Tuning a minibinder against citrate lyase acyl carrier protein

The starting design is an 87-residue, three-helix minibinder that lays its first helix across a mostly helical face of bacterial citrate lyase acyl carrier protein. All structures and binding changes described here are computed, and none has been observed in an experiment.

Target sequence: MEIYNKGIAGTLESSDAMITVEPNESGIELYVDSVVMNVYGRQIKELILKTLATLEVAKAKVTVIDKGALECTLKARLECAVYRSCDASRKNIPWENI

Starting design: SKLLKKLNRRYSLFLLKVAFLGSIGQDDPLTRDLLKLAKRYDKKITKSMDKLYKEGDFNEKKIKKILADIEEGFSEINAKIEELKKQ

Backbone model:
């Protein structure tokens, strides 16, 4: 998937995360600020990179502000932000995939 | 517990469904009600999950209540999607 626009998902509420995905010139640029950074920072970064790889995102700037989200919440917010940042060809809604 | 594992699985699947809705236009009047509905259930269910984990009291009544809300969310969102597909 190619990143064309800024996409934002999630909130700054407790147990949530706000994730911003933006176009990048080359590769993945990742910034993570987490209330559990010292304990889970590596696992959070690995989850983000794995999820981007699964979605076939080769170039993106990703900013994560995590307020203690569950792993599944983090993944879903990232996925939503990625979908919002791609070419939203609203004429071709992927109904079969939703 | 078996029930808590089910809750976490169903919650993960619900969040995945809501994430896929990010692929449709955010400003489109045709899909606005669907996106608003999904956002409302996401907020309610995520807040309930946060409260459950913060309190740490994983009793069956609390878990079943959240599970019911998740299944209602799936049902309402899926029904709206099917309605839009027919247009």

Along helix 1, Tyr11, Ser12 and Leu15 gather around the target's Cys72, while Phe20 meets target Tyr83 and Ile98. Helix 2 reaches the target loops bearing Ser15 and Leu70, and helix 3 rests against target Trp95. Each step mutates the best design so far, called the parent.

The first step, A19G+D50L, is predicted to help binding. In helix 1, Ala19 sits against target Glu79 and Cys80, whereas Gly19 hydrogen bonds through its backbone to target Arg84. In helix 2, Leu50 gives up the aspartate's hydrogen bond to target Ser15 but still touches it and reaches target Leu70, a suitably nonpolar partner. The binder also shifts, bringing its Ser12 into a hydrogen bond with the backbone of target Cys72. Neither mutation can be credited alone, and both carry forward.

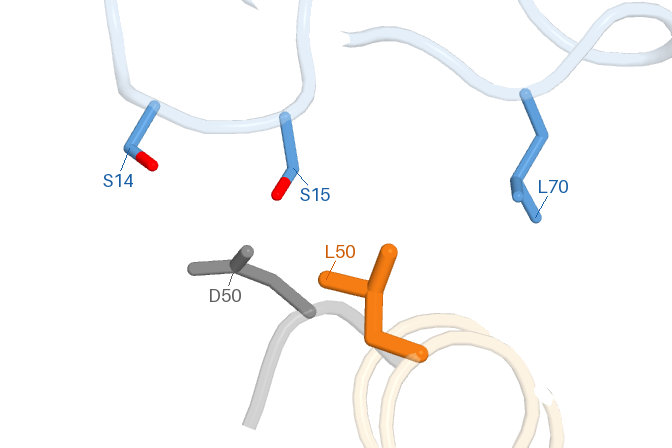
D50L beside target Ser14, Ser15 and Leu70, with the old side chain gray, the new one orange and target residues blue. Only one of the repeated predictions is pictured each time, with dashes for its possible hydrogen bonds; only those that persist from model to model count as bonds in the text.

Here's my read on L16F+L21V: probably a large loss in predicted affinity. The parent's Leu16 lies against target Glu79 and Cys80, while its Leu21 has no consistent partner. The variant cannot be placed reliably, so crowding by the new ring is only a guess.

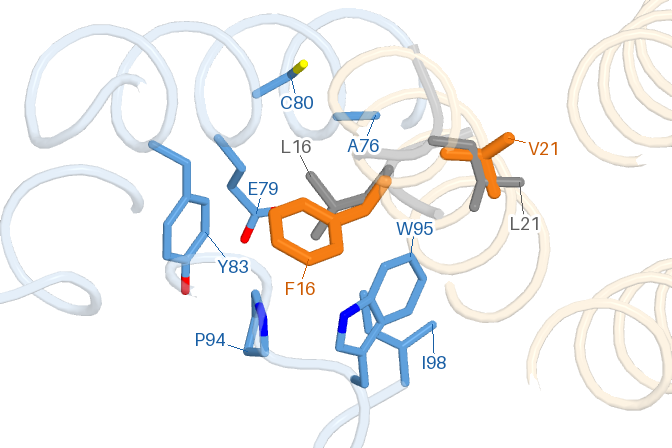
L16F+L21V overlaid on the parent's pose, near target Glu79, Cys80 and Trp95.

After L15K+F20Y, the binder is expected to bind much more loosely. Leu15 touches target Thr73 and Ala76, but Lys15 keeps only Ala76. Phe20 nestles among target Tyr83, Ile93, Pro94 and Ile98, and Tyr20 loses them all as the binder moves. Both mutations put polar groups into nonpolar packing, so either could be responsible.

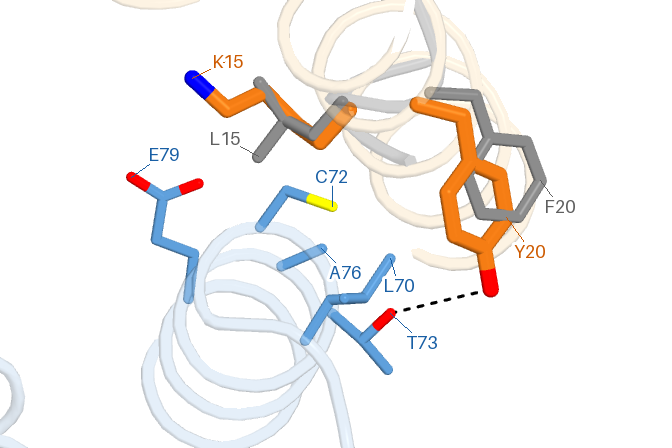
L15K+F20Y with the parent overlaid on the new pose, near target Cys72, Thr73 and Ala76.

The M49F change sharply hurts modelled binding. Met49, in helix 2, leans on target Leu70, and with phenylalanine no dependable arrangement emerges. Both are hydrophobic, which suggests that this spot needs methionine's slimmer, flexible shape.

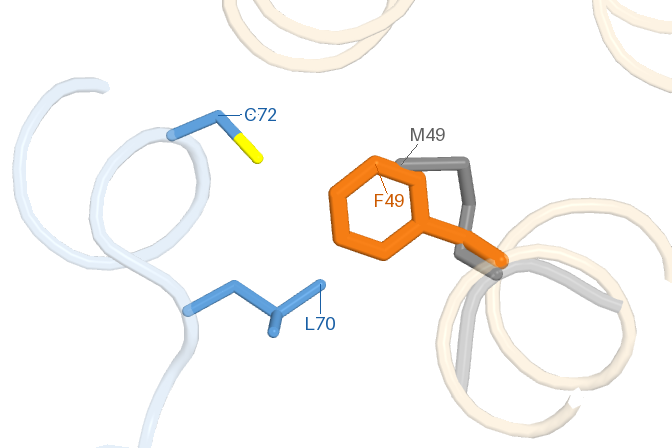
M49F overlaid on the parent's pose, beside target Leu70 and Cys72.

My read on F20Y alone is a steep drop in computed affinity. The binder no longer settles into a clear position, although only a hydroxyl has been added. The largely nonpolar pocket around target Ile93, Pro94 and Ile98 may offer that group neither room nor a hydrogen bond partner.

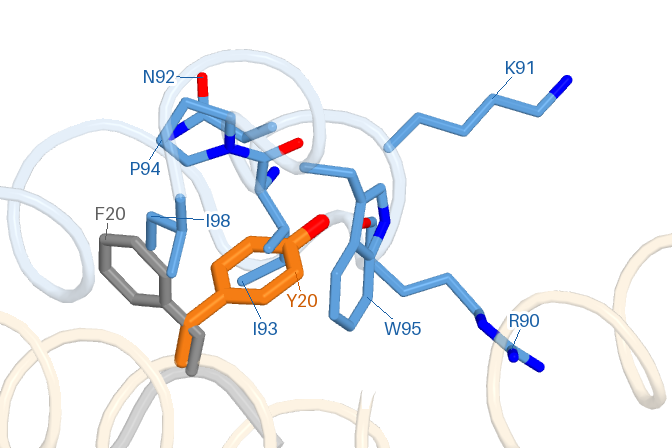
F20Y overlaid on the parent's pose, near target Ile93, Pro94, Trp95 and Ile98.

After L16Y, the predicted grip is far weaker. Leucine's fit against target Glu79 and Cys80 gives way to an uncertain placement of the whole binder. This time position 16 changes alone, strengthening the inference that an aromatic ring is too bulky against this target helix.

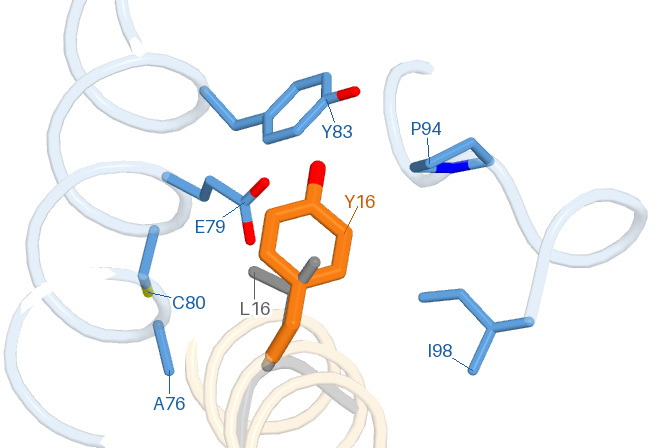
L16Y overlaid on the parent's pose, near target Glu79, Cys80 and Tyr83.

The Y11I+I24D change is predicted to hurt binding badly. Ile11 still touches target Cys72, but the binder's Asn8 and Ser12 lose their hold on it. Asp24 trades isoleucine's contact with target Trp95 for a salt bridge to target Arg84, and binder Asp42 pairs with target Arg77. The new charge pairs apparently fail to repay what is lost, though the blame cannot be divided between the mutations.

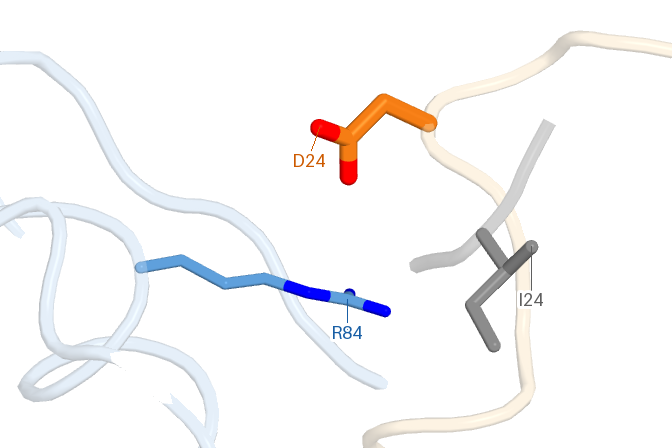
I24D with the parent overlaid on the new pose, beside target Arg84.

I read G19K+G22D as a large loss in modelled affinity. In the parent, Gly19 hydrogen bonds to target Arg84 and Gly22 just grazes it. The variant has no trustworthy pose, but adding side chains at these glycines could plausibly hold helix 1 away from the target.

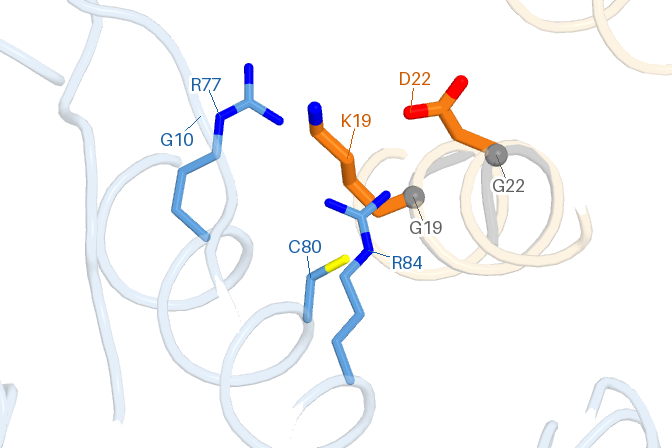
G19K+G22D overlaid on the parent's pose, near target Arg77, Cys80 and Arg84.

After K17M, binding is expected to be much looser. Lys17 rests on target Ile98, whereas methionine finds no lasting contact. Nearby, binder Phe20 loses target Pro94 and Ile98, and binder Ile24 loses target Trp95. The lysine may help hold the target's C-terminal end against helix 1.

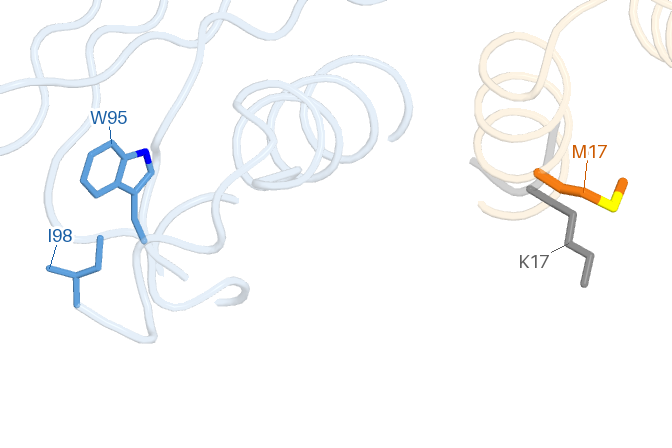
K17M beside target Trp95 and Ile98.

The L21A change helps predicted binding and joins the parent. Leu21 has no stable contact, and Ala21 only brushes target Trp95. The gains appear elsewhere in helix 1, where Leu13 reaches target Ile98 and Leu16 adds target Tyr83 and Ile98. Trimming the side chain seems to let its neighbors settle closer.

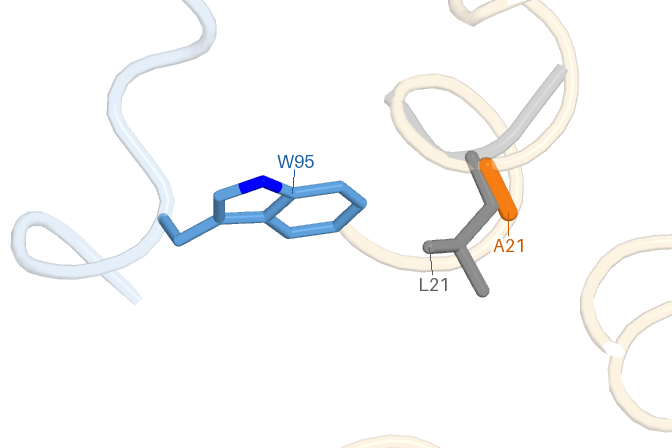
L21A beside target Trp95.

Here's my read on Y11R+I81V: probably no real difference in computed affinity. Arg11 keeps tyrosine's contact with target Cys72 and adds a hydrogen bond to target Thr73, while Val81 in helix 3 stays on target Trp95. Binder Asp28 also gains a salt bridge to target Arg90, but binder Asn8 leaves target Cys72. The extra polar contacts bring no clear benefit, and the parent stays.

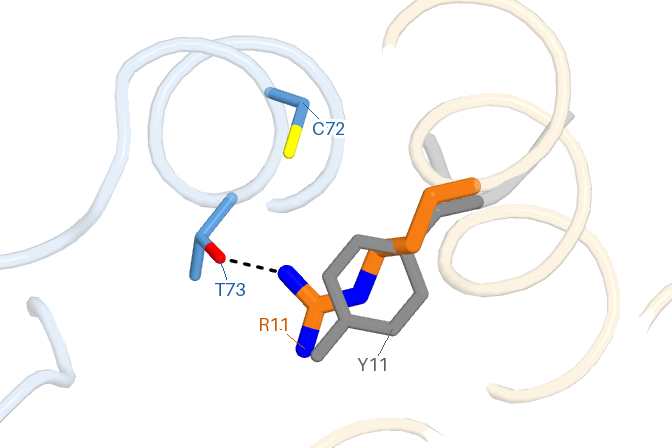
Y11R beside target Cys72 and Thr73.

After F20M, the binder is predicted to bind tighter, and the mutation carries forward. Met20 keeps the ring's contacts with target Tyr83, Ile93, Trp95 and Ile98, exchanging Pro94 for Cys80. Binder Lys17 gains a hydrogen bond to the backbone of target Ile98, and binder Lys85 meets target Trp95. A flexible nonpolar chain may follow this pocket's contours better than either ring tried here.

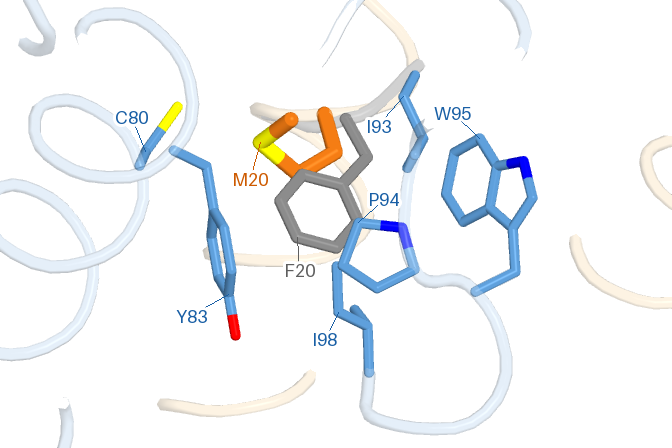
F20M among target Cys80, Tyr83, Ile93, Pro94, Trp95 and Ile98.

The I24Q change is about neutral for modelled binding and is not kept. Ile24 touches target Trp95, while Gln24 lies against target Ile93 instead. One contact seems to stand in for the other, so this position can accept an uncharged polar residue.

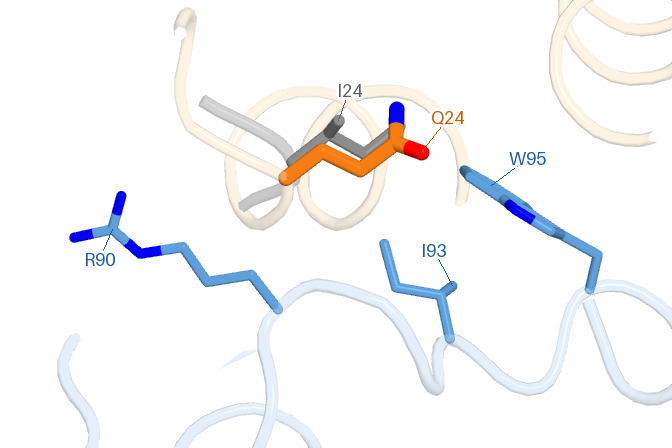
I24Q near target Arg90, Ile93 and Trp95.

My read on L16M+D27P is a major loss in predicted affinity. Met16 retains target Glu79, Tyr83 and Ile98 but drops Cys80, and binder Lys85 slips off target Trp95. Binder position 27, in a loop, has no regular partner before or after. These small differences hardly explain so large a fall, though proline might strain the loop.

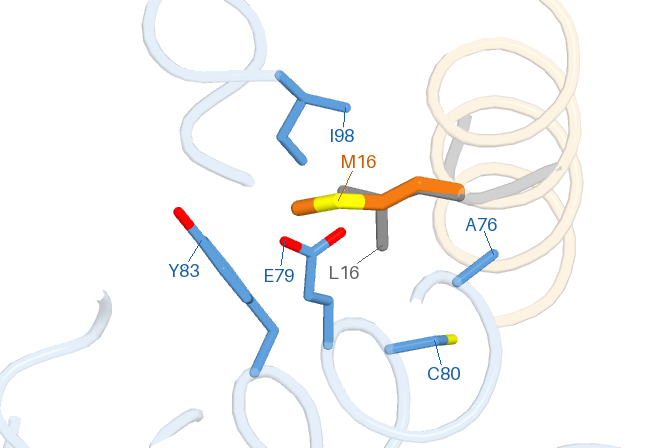
L16M among target Glu79, Cys80, Tyr83 and Ile98.

After K85N, the binder is expected to bind much as before, so the parent stands. Lys85 in helix 3 lies against target Trp95, which the shorter asparagine scarcely reaches. That contact appears to contribute little.

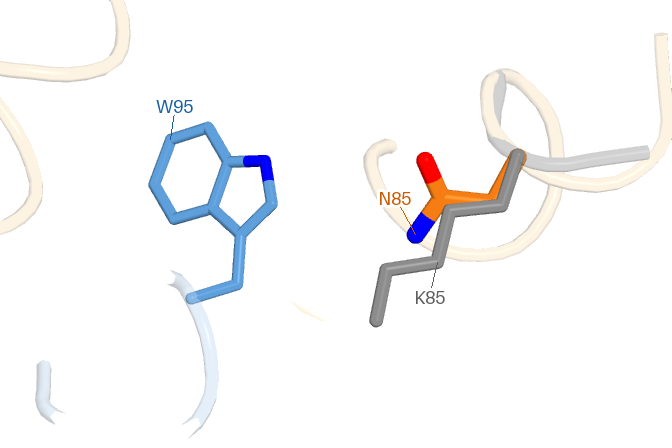
K85N beside target Trp95.

The M20Y+S23E change severely hurts computed binding. Tyr20 touches target Trp95 and Glu96, abandoning most of methionine's pocket, and binder Lys17 loses its hydrogen bond to target Ile98. Glu23 replaces serine's hydrogen bond to target Arg84 with salt bridges to target Arg84 and Arg90. Given F20Y, tyrosine is the likelier cause, but glutamate is not tested alone.

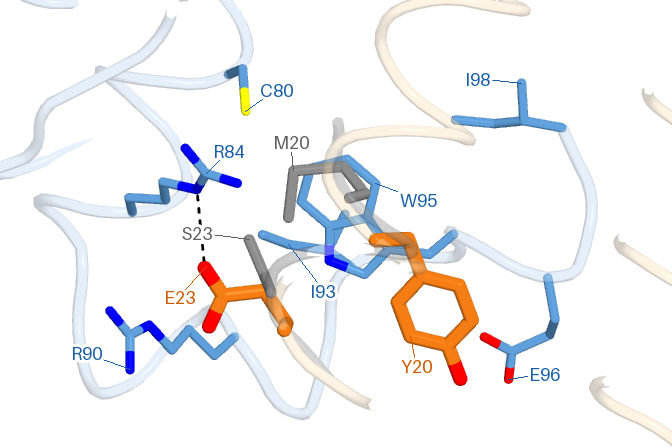
M20Y+S23E near target Arg84, Arg90, Trp95 and Glu96.

The best design overall is A19G+F20M+L21A+D50L, predicted to bind far better than the start and modelled with a confident interface.

Final design: SKLLKKLNRRYSLFLLKVGMAGSIGQDDPLTRDLLKLAKRYDKKITKSMLKLYKEGDFNEKKIKKILADIEEGFSEINAKIEELKKQ

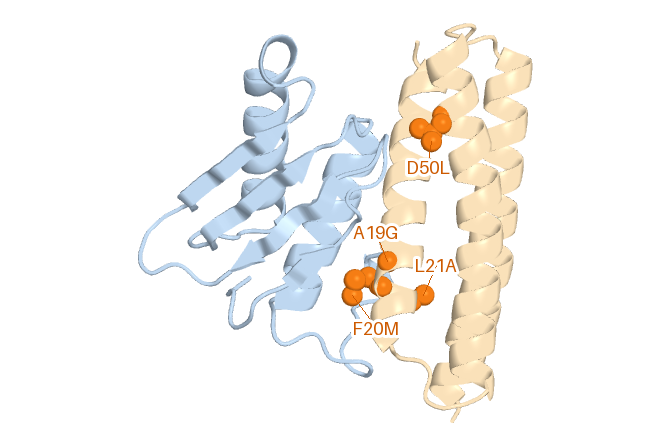
The final complex, with the target pale blue, the binder pale orange and side chains that differ from the start as orange spheres.

The predictions favor a binder whose first helix carries the interface with closely fitted nonpolar side chains: Leu15 on target Thr73 and Ala76, Leu16 against target Glu79, Cys80 and Tyr83, and flexible Met20 in the pocket lined by target Tyr83, Ile93, Trp95 and Ile98. They favor small residues at binder positions 19, 21 and 22, although only Ala21 is supported by a single mutation. Hydrogen bonds frame this packing, from binder Ser12 to target Cys72, from binder Lys17 to target Ile98, and from binder Gly19 and Ser23 to target Arg84. In helix 2 they favor keeping Met49, with Leu50 and Tyr53 against the target's loops.

Binder positions 11, 24, 81 and 85 tolerate some substitutions. The models argue against tyrosine at 16 or 20, phenylalanine at 49 and methionine in place of Lys17. They also give no reason to trade packing for salt bridges, since no variant that gains one improves predicted binding.